Scientist: The target is a DUF2288 domain-containing protein from Burkholderiaceae: MRSSPDRASRGVTIVYSIGRNDLSTIMTMEDANPSQLYAKLLGETAKIDWQDLERFFAQGKLLSVARDLDLVSVAEAIANDNSVVVTQWLSSGLVERMPAETAADYAARKPELWAVVVSPWVCVQERA

The starting antibody Fv, numbered sequentially along each of VH and VL, is: VH: QVQLVQSGAEVKKPGASVKVSCKASGYTSTNPLIHWVRQAPGQGLEWMGYIFFERGVTSYHQNFKDRVTMTRDTSISTAYMELSRLRSDDTAVYYCARILPNSDKNKLTIIWGQGTTVTVSS VL: DIVMSQSPSSLSASVGDRVTITCKSSQSLYDDIVPKNLLAWYQQKPGKSPKLLIYWATNRQSGVPDRFSGSGSGTDFTLTISSLQPEDFATYYCQQLRRGGTFGQGTKLEIK

Backbone model:
């Protein structure tokens, strides 16, 4: 089980914030090409019912991802130990260990949920 | 090289408000977390709160939450801190600081503004 | 709010001395999602903005001399200056970055 990827990968440092400023149009293919991990995580991202996530909530392993973030990009950053961007998301509440009130809401409302695993974490996002 | 340039010194009377600006100059490809910190004369650093620049999400220290408002204008790369109902013990230097990513994901850069002196006196 | 307790509040030492400053937090600063201890150390000289020395508890910022080191984890952290130099007298602060960004009270380091 892999807990964290190599932090020395310098080829992906310009990826985050894409789509949020003057650099939001198109990232160059050379700078984004190392994202084989992104493609892998995208392929592993799946729609899931709350009942299948419940045991991971009980273990404290669910991460809630804000709707405005790219779920796969969050998973990739965690897998790569991109501690700067992960710290920023945690500080702002855009990513968080799932609160009990969110878990209760999902259990009651049963919204459309998407998830991707970055062991030991399960990243979860509600979709429209 | 990114620099944070803050607005100039202010002199205010008790009961007034002050709004301090913090403008990022230079190129940046990220939307940083902006902290506001003050330091009264001869005293330590006091964290007031932060704003996540991209979304405007804020977190305020309990001591300031009823008097402080943090905002930003993304079009001019500027963050603002407004403190209302000023008292004489709000006399301090007010700093902004931002966390910047760099090309090495294993390194953190924190850049501080030059400080803005706010004096509150009758 | 996470409360930061820093000691000593002031310290006098001679050039060449080994100096330690401690910082304790009311809650663990380790975040297993990041995964790091979310603590920074700063140096501040009169009339100047704080200068980052150490981030993530142990990582030295570029340009900071090797005599500065950070250690500790969880709730207990130490800044060490292994051989004090004349330019090192200043006030030192720890800051937690796990929830908000509260500071310790500061340690004023005076050189005898």
């Amino acid at each position: 089980m892999r807990s964290s990827p190599d932090r020395a990968s310098r080829g992906v440092t310009i990826v985050y914030s894409i789509g949020r400023n003057d650099l939001s149009t198109i990232m160059t293919m050379e700078d984004a090409n190392p994202s084989q991990l992104y493609a892998k995580l995208l392929g592993e991202t799946a729609k899931i019912d709350w009942q299948d996530l419940e045991r991971f909530f009980a273990q404290g392993k669910l991460l809630s991802v804000a709707r405005d973030l790219d779920l796969v990009s969050v998973a990739e950053a965690i897998a790569n130990d991109n501690s700067v961007v992960v710290t920023q998301w945690l500080s702002s509440g855009l990513v968080e260990r799932m609160p009990a009130e969110t878990a209760a809401d999902y259990a009651a409302r049963k919204p459309e949920l998407w998830a991707v695993v970055v062991s030991p974490w399960v990243c979860v996002q509600e979709r429209a | 090289q990114v620099q944070l340039v803050q607005s100039g010194a202010e002199v205010k009377k008790p009961g007034a408000s002050v709004k301090v600006s913090c403008k990022a100059s230079g190129y940046t490809s990220t939307n940083p977390l902006i902290h506001w910190v003050r330091q009264a004369p001869g005293q330590g650093l006091e964290w007031m709160g932060y704003i996540f620049f991209e979304r405007g999400v804020t977190s305020y220290h309990q001591n300031f939450k009823d008097r402080v408002t943090m905002t930003r204008d993304t079009s001019i790369s500027t963050a603002y801190m407004e403190l209302s109902r000023l008292r004489s013990d709000d006399t301090a230097v007010y700093y902004c600081a931002r966390i910047l990513p760099n090309s090495d994901k294993n390194k953190l850069t924190i850049i501080w503004g030059q400080g803005t002196t706010v004096t509150v006196s009758s | 709010d996470i409360v930061m307790s820093q000691s000593p509040s002031s310290l006098s030492a001679s050039v060449g001395d080994r100096v330690t400053i401690t910082c304790k937090s009311s809650q663990s600063l380790y975040d297993d999602i990041v995964p790091k201890n979310l603590l920074a150390w700063y140096q501040q000289k009169p009339g100047k903005s704080p200068k980052l020395l150490i981030y993530w508890a142990t990582n030295r910022q570029s340009g900071v001399p090797d005599r500065f080191s950070g250690s500790g984890s969880g709730t207990d952290f130490t800044l060490t200056i292994s051989s004090l130099q004349p330019e090192d007298f200043a006030t030192y602060y720890c800051q937690q970055l796990r929830r908000g960004g509260t500071f310790g009270q500061g340690t004023k380091l005076e050189i005898k």

Colleague: All structures and binding effects here are computed predictions, with nothing measured.

Scientist: The first design has VL D31Q, I33V and V34L. Originally, VL D31 grazes target L90, VL I33 sits against target L63, L90 and W121, and VL V34 touches and hydrogen-bonds to target S83. What happens?

Colleague: It ranks higher and becomes the incumbent. VL Q31 packs against target L90, VL V33 adds target I78, and VL L34 spans target S83, V86, T87 and L90. Broader hydrophobic coverage may outweigh the hydrogen bonds lost, though no replacement is isolated.

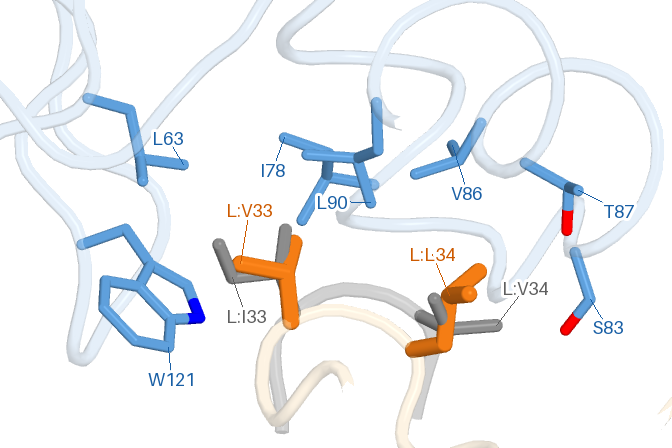
VL I33V and V34L near target L63, I78, L90 and W121, with old side chains gray, new ones orange and the target blue. These views use one predicted model apiece and draw its polar contacts as dashes; the description keeps to bonds found in a majority of the models.

Scientist: What about adding VH P32V, D104T and L108R with VL G100R? The old VH residues skim target Q88, V84 and T87, while the VL G100 backbone hydrogen-bonds to target S91.

Colleague: Predicted binding is far weaker. No reliable pose emerges, so any crowding from replacing the glycine is conjecture.

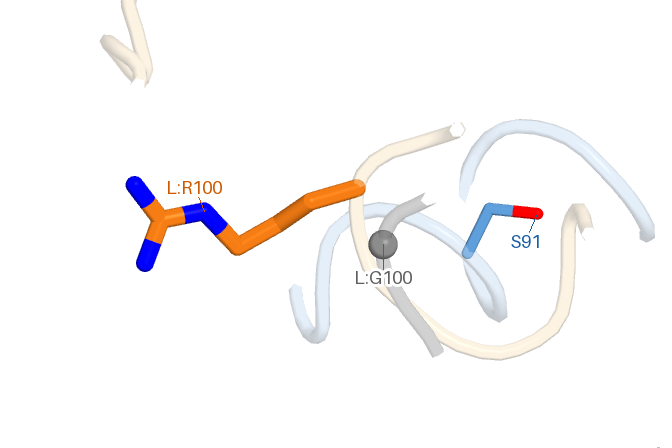
VL G100R beside target S91.

Scientist: Next come VH L33Y, N106Y and L108V with VL R98K. VH L33 contacts target Q88 and S92, VH N106 hydrogen-bonds to target S83, and the others touch only lightly.

Colleague: The set is predicted to be neutral, so the incumbent stays. VH Y33 meets target Q88 and W89, and VH Y106 meets target D81. New packing may offset the hydrogen bonds lost at both positions and at VH K105.

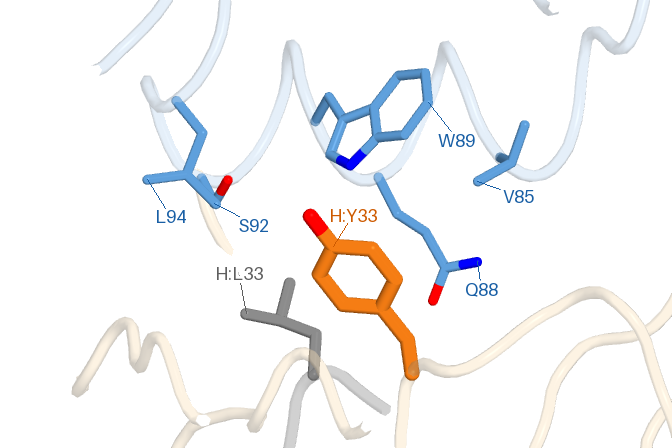
VH L33Y among target Q88, W89, S92 and L94.

Scientist: And VL R98Y alone? The arginine only brushes target L90 and S91.

Colleague: That ranks far higher and is the new incumbent. The tyrosine makes similarly faint contact, although neighboring VL R99 now rests on target G93. The contacts do not explain so large a gain.

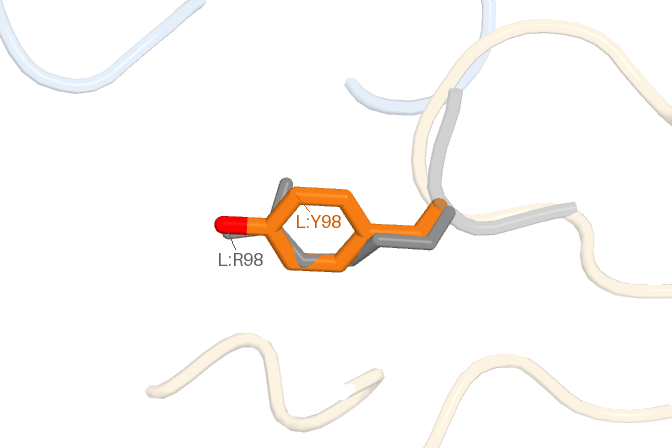
VL R98Y, with no target residue close enough to draw.

Scientist: VH R55 lies against target D68 and hydrogen-bonds to its backbone. How does VH R55K fare?

Colleague: Predicted binding is about the same, and arginine stays. Lysine touches target I18 instead, suggesting that this particular hydrogen bond is dispensable.

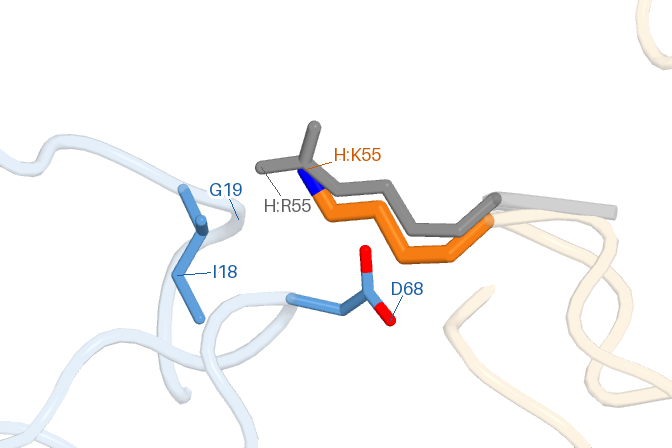
VH R55K near target I18, G19 and D68, with the old binder laid onto the new pose.

Scientist: Consider VH P32Q and K105I with VL W56Q. VH P32 grazes target Q88. VH K105 touches target N82 and forms backbone hydrogen bonds with target S83 and V84. VL W56 covers that same pair and hydrogen-bonds to target T87.

Colleague: This is predicted to be strongly deleterious. VH I105 and VL Q56 keep only glancing contacts. Losing both the backbone bonds and the aromatic cover probably loosens the hold on this target helix.

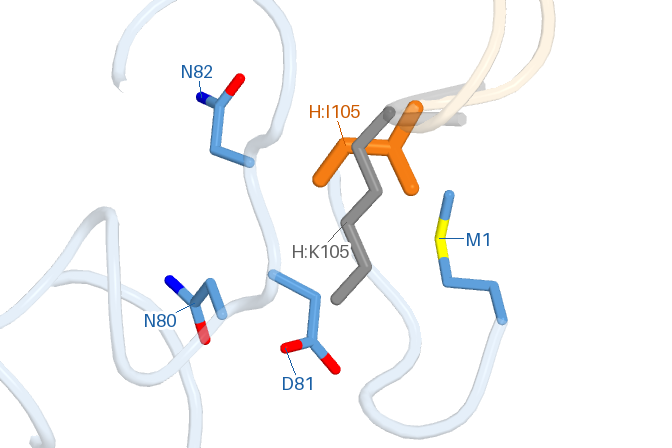
VH K105I near target N80, D81 and N82, with the old binder laid onto the new pose.

Scientist: What of VH N31Q and L108V with VL K36L? VH L108 rests on target T87, VH N31 skims target L69 and Q88, and VL K36 skims target S83.

Colleague: The design ranks far lower. VH V108 only grazes target V84, and VH K105 loses its backbone bonds. A displaced CDR-H3 may be responsible, but an earlier neutral design also carries this valine.

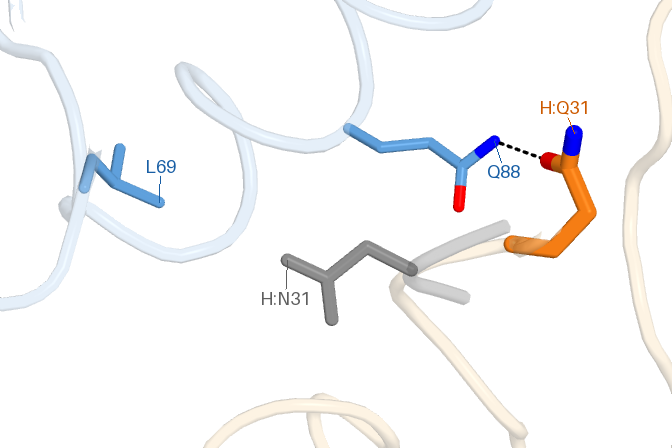
VH N31Q near target L69 and Q88.

Scientist: VH F52 packs against target W89 and L94. What does VH F52V do?

Colleague: It is predicted to be neutral and is not kept. Valine retains target L94, while VH R55 gains a salt bridge to target D68, perhaps compensating for the missing ring.

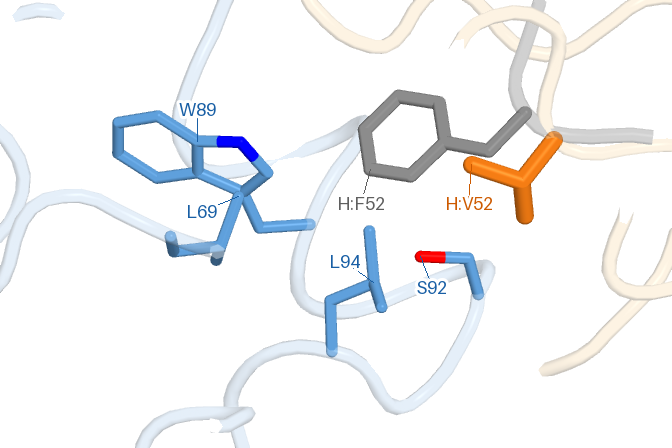
VH F52V near target L69, W89, S92 and L94.

Scientist: Now take VH R55H, V57N and L108W with VL Q31M. In that order, the old residues hydrogen-bond to target D68, brush target D68 and L94, rest on target T87, and contact target L90.

Colleague: Predicted binding is much weaker. VH H55 touches target D68 without the hydrogen bond, and VL M31 keeps target L90. VH W108 leaves target T87, and VH Y50 and K105 lose their bonds to the target backbone. Several losses probably contribute.

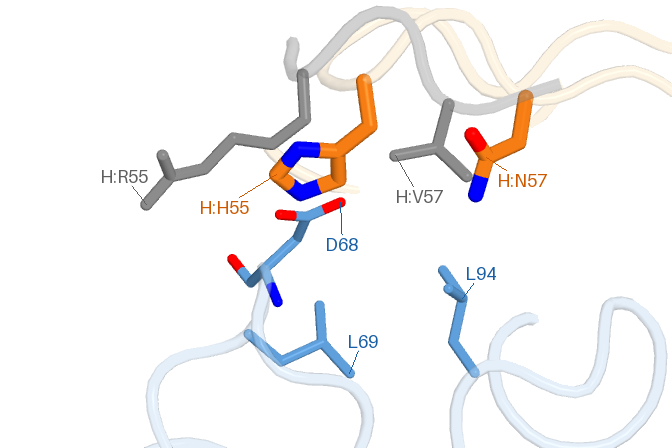
VH R55H and V57N near target D68, L69 and L94.

Scientist: What about VH L108T by itself, replacing the leucine against target T87?

Colleague: It ranks far lower. Threonine just reaches target V84, and the hydrogen bonds from VH K105 and N106 to the target S83–V84 stretch disappear. Leucine's packing seems to help position CDR-H3 in this incumbent.

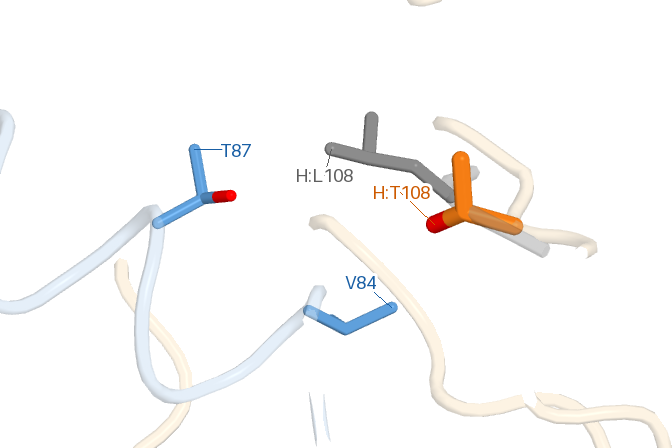
VH L108T beside target V84 and T87.

Scientist: VL V33 nestles among target L63, I78 and W121. How does VL V33W compare?

Colleague: The replacement is predicted to be highly deleterious. Tryptophan adds target V86, L90 and V95, but VL D32 loses its packing against target W121, and VL G100 loses a bond to target S91. The large ring probably pushes neighboring contacts out of place.

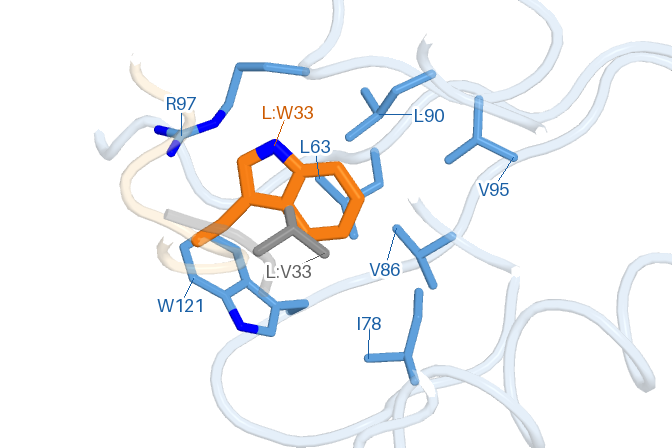
VL V33W among target L63, I78, V86, L90, V95 and W121.

Scientist: Another design combines VH I99L and L108Q with VL D32G. The old VH residues contact target Q88 and T87, while VL D32 touches target W121 and forms a salt bridge with target R97.

Colleague: It ranks far below the incumbent, with no dependable pose to inspect. Removing the charge and the supporting leucine could both matter.

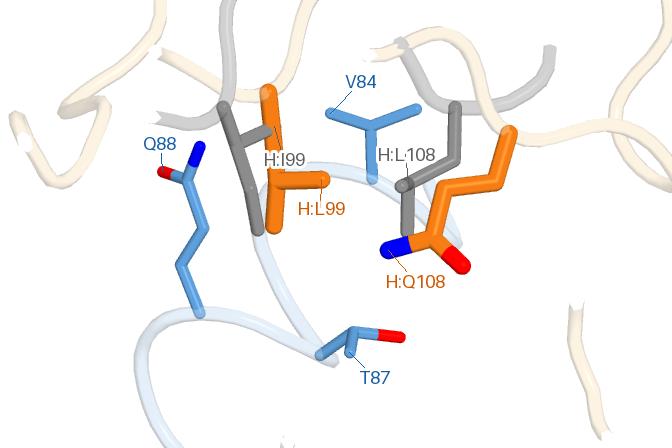
VH I99L and L108Q near target V84, T87 and Q88.

Scientist: And VH L33F, V57T and P101S with VL D32E? VH L33 contacts target Q88 and S92, VH V57 grazes target D68 and L94, VH P101 has no steady partner, and VL D32 engages target R97 and W121.

Colleague: Predicted binding is stronger, making this the incumbent. VH F33 adds target W89 and L94, though its backbone bond to target Q88 goes. VH T57 and S101 hydrogen-bond to target D68 and Q88 respectively, and VL E32 preserves the salt bridge. The wider ring and small hydroxyl groups plausibly share the credit.

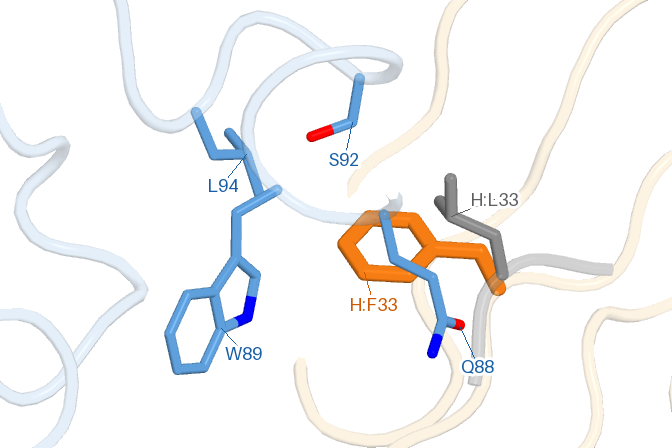
VH L33F among target Q88, W89, S92 and L94.

Scientist: Next are VL V33I, K36S and L38N. The valine contacts target L63, I78, L90 and W121, the lysine brushes target S83, and the leucine brushes target T87.

Colleague: That ranks much lower. VL I33 keeps the same partners, VL S36 has no stable contact, and VL N38 stays peripheral. VH N106 loses its bond to target S83 and VH L108 its packing against target T87, so the damage may be indirect.

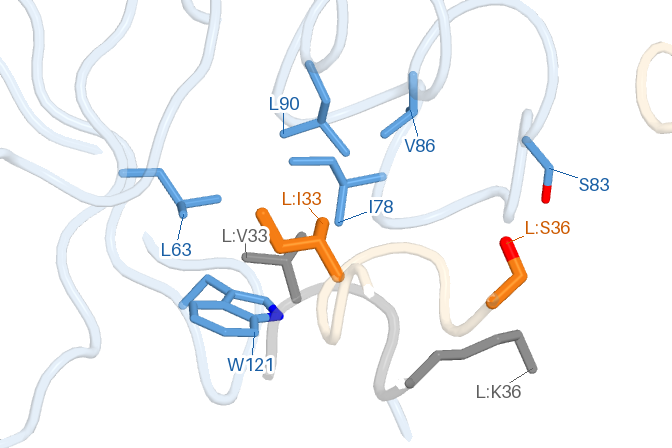
VL V33I and K36S near target L63, I78, S83, L90 and W121.

Scientist: What about VH I99V, K105S and L108E with VL L97V? The old VH residues engage target Q88, N82 through V84, and T87 respectively. The VL L97 backbone bonds to target S91.

Colleague: The ranking hardly moves, and the incumbent stays. VH E108 only grazes target V84, but the other positions keep their contacts, including the backbone bonds of VH S105. The leucine thus appears replaceable in a setting where those bonds survive.

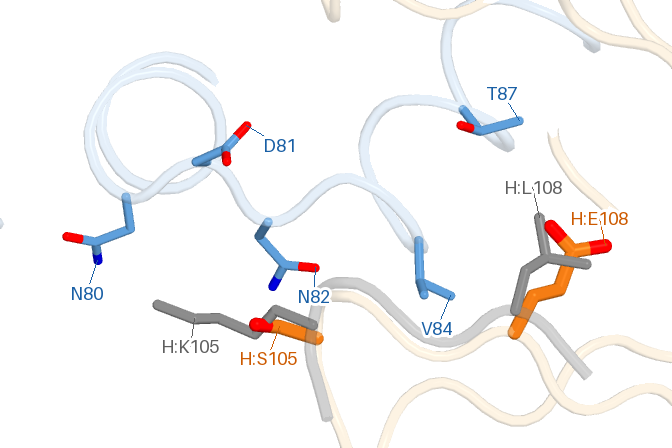
VH K105S and L108E near target N82, V84 and T87.

Scientist: VL L38 only skims target T87. What does VL L38F change?

Colleague: It is predicted to be neutral, so leucine remains. The ring packs against target T87 and L90, which other binder residues may already cover adequately.

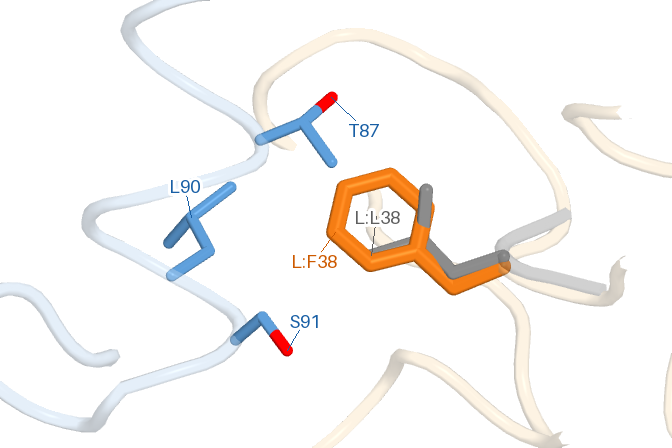
VL L38F beside target T87, L90 and S91.

Scientist: Take VH R55S with VL V33W, L34H and Y98A. VH R55 bonds to target D68, VL V33 occupies the patch around target L63, VL L34 covers target S83, V86 and L90, and VL Y98 grazes target L90 and S91.

Colleague: Predicted binding is far weaker. VH S55 and VL H34 hydrogen-bond to target D68 and T87 respectively, and VL W33 again spreads onto target V86 and V95. Given the earlier single replacements, the bulky tryptophan and missing tyrosine are likely causes.

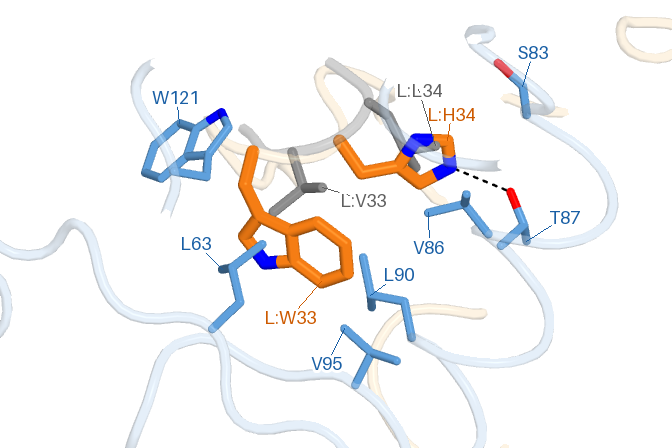
VL V33W and L34H near target L63, V86, T87, L90 and W121.

Scientist: Which design is best overall?

Colleague: The incumbent, carrying VH L33F, V57T and P101S with VL D31Q, D32E, I33V, V34L and R98Y. It ranks far above the start, with a confidently predicted interface: VH: QVQLVQSGAEVKKPGASVKVSCKASGYTSTNPFIHWVRQAPGQGLEWMGYIFFERGTTSYHQNFKDRVTMTRDTSISTAYMELSRLRSDDTAVYYCARILSNSDKNKLTIIWGQGTTVTVSS VL: DIVMSQSPSSLSASVGDRVTITCKSSQSLYQEVLPKNLLAWYQQKPGKSPKLLIYWATNRQSGVPDRFSGSGSGTDFTLTISSLQPEDFATYYCQQLYRGGTFGQGTKLEIK

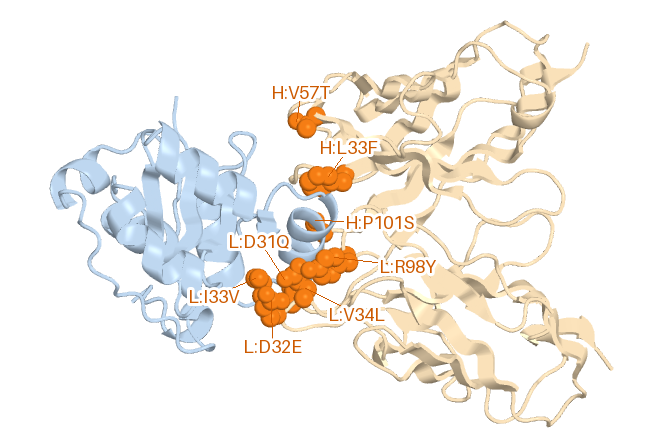
The final complex, with the target pale blue, the binder pale orange and side chains differing from the start as orange spheres.

Scientist: What does this target want from a binder?

Colleague: The predictions favor compact hydrophobic side chains at VL 33 and 34 against target L63, I78, V86, L90 and W121, with an acid at VL 32 for target R97. They also favor tyrosine at VL 98, for unclear reasons. Phenylalanine at VH 33 and small hydroxyl residues at VH 57 and 101 are predicted to be beneficial as part of a group.

Along the target helix, the favored design keeps VL W56 and backbone hydrogen bonds from VH 105 to target S83 and V84, and from VL L97 and G100 to target S91. Leucine is the safest choice at VH 108. The predictions argue against tryptophan at VL 33, and against adding contact at the expense of these hydrogen bonds.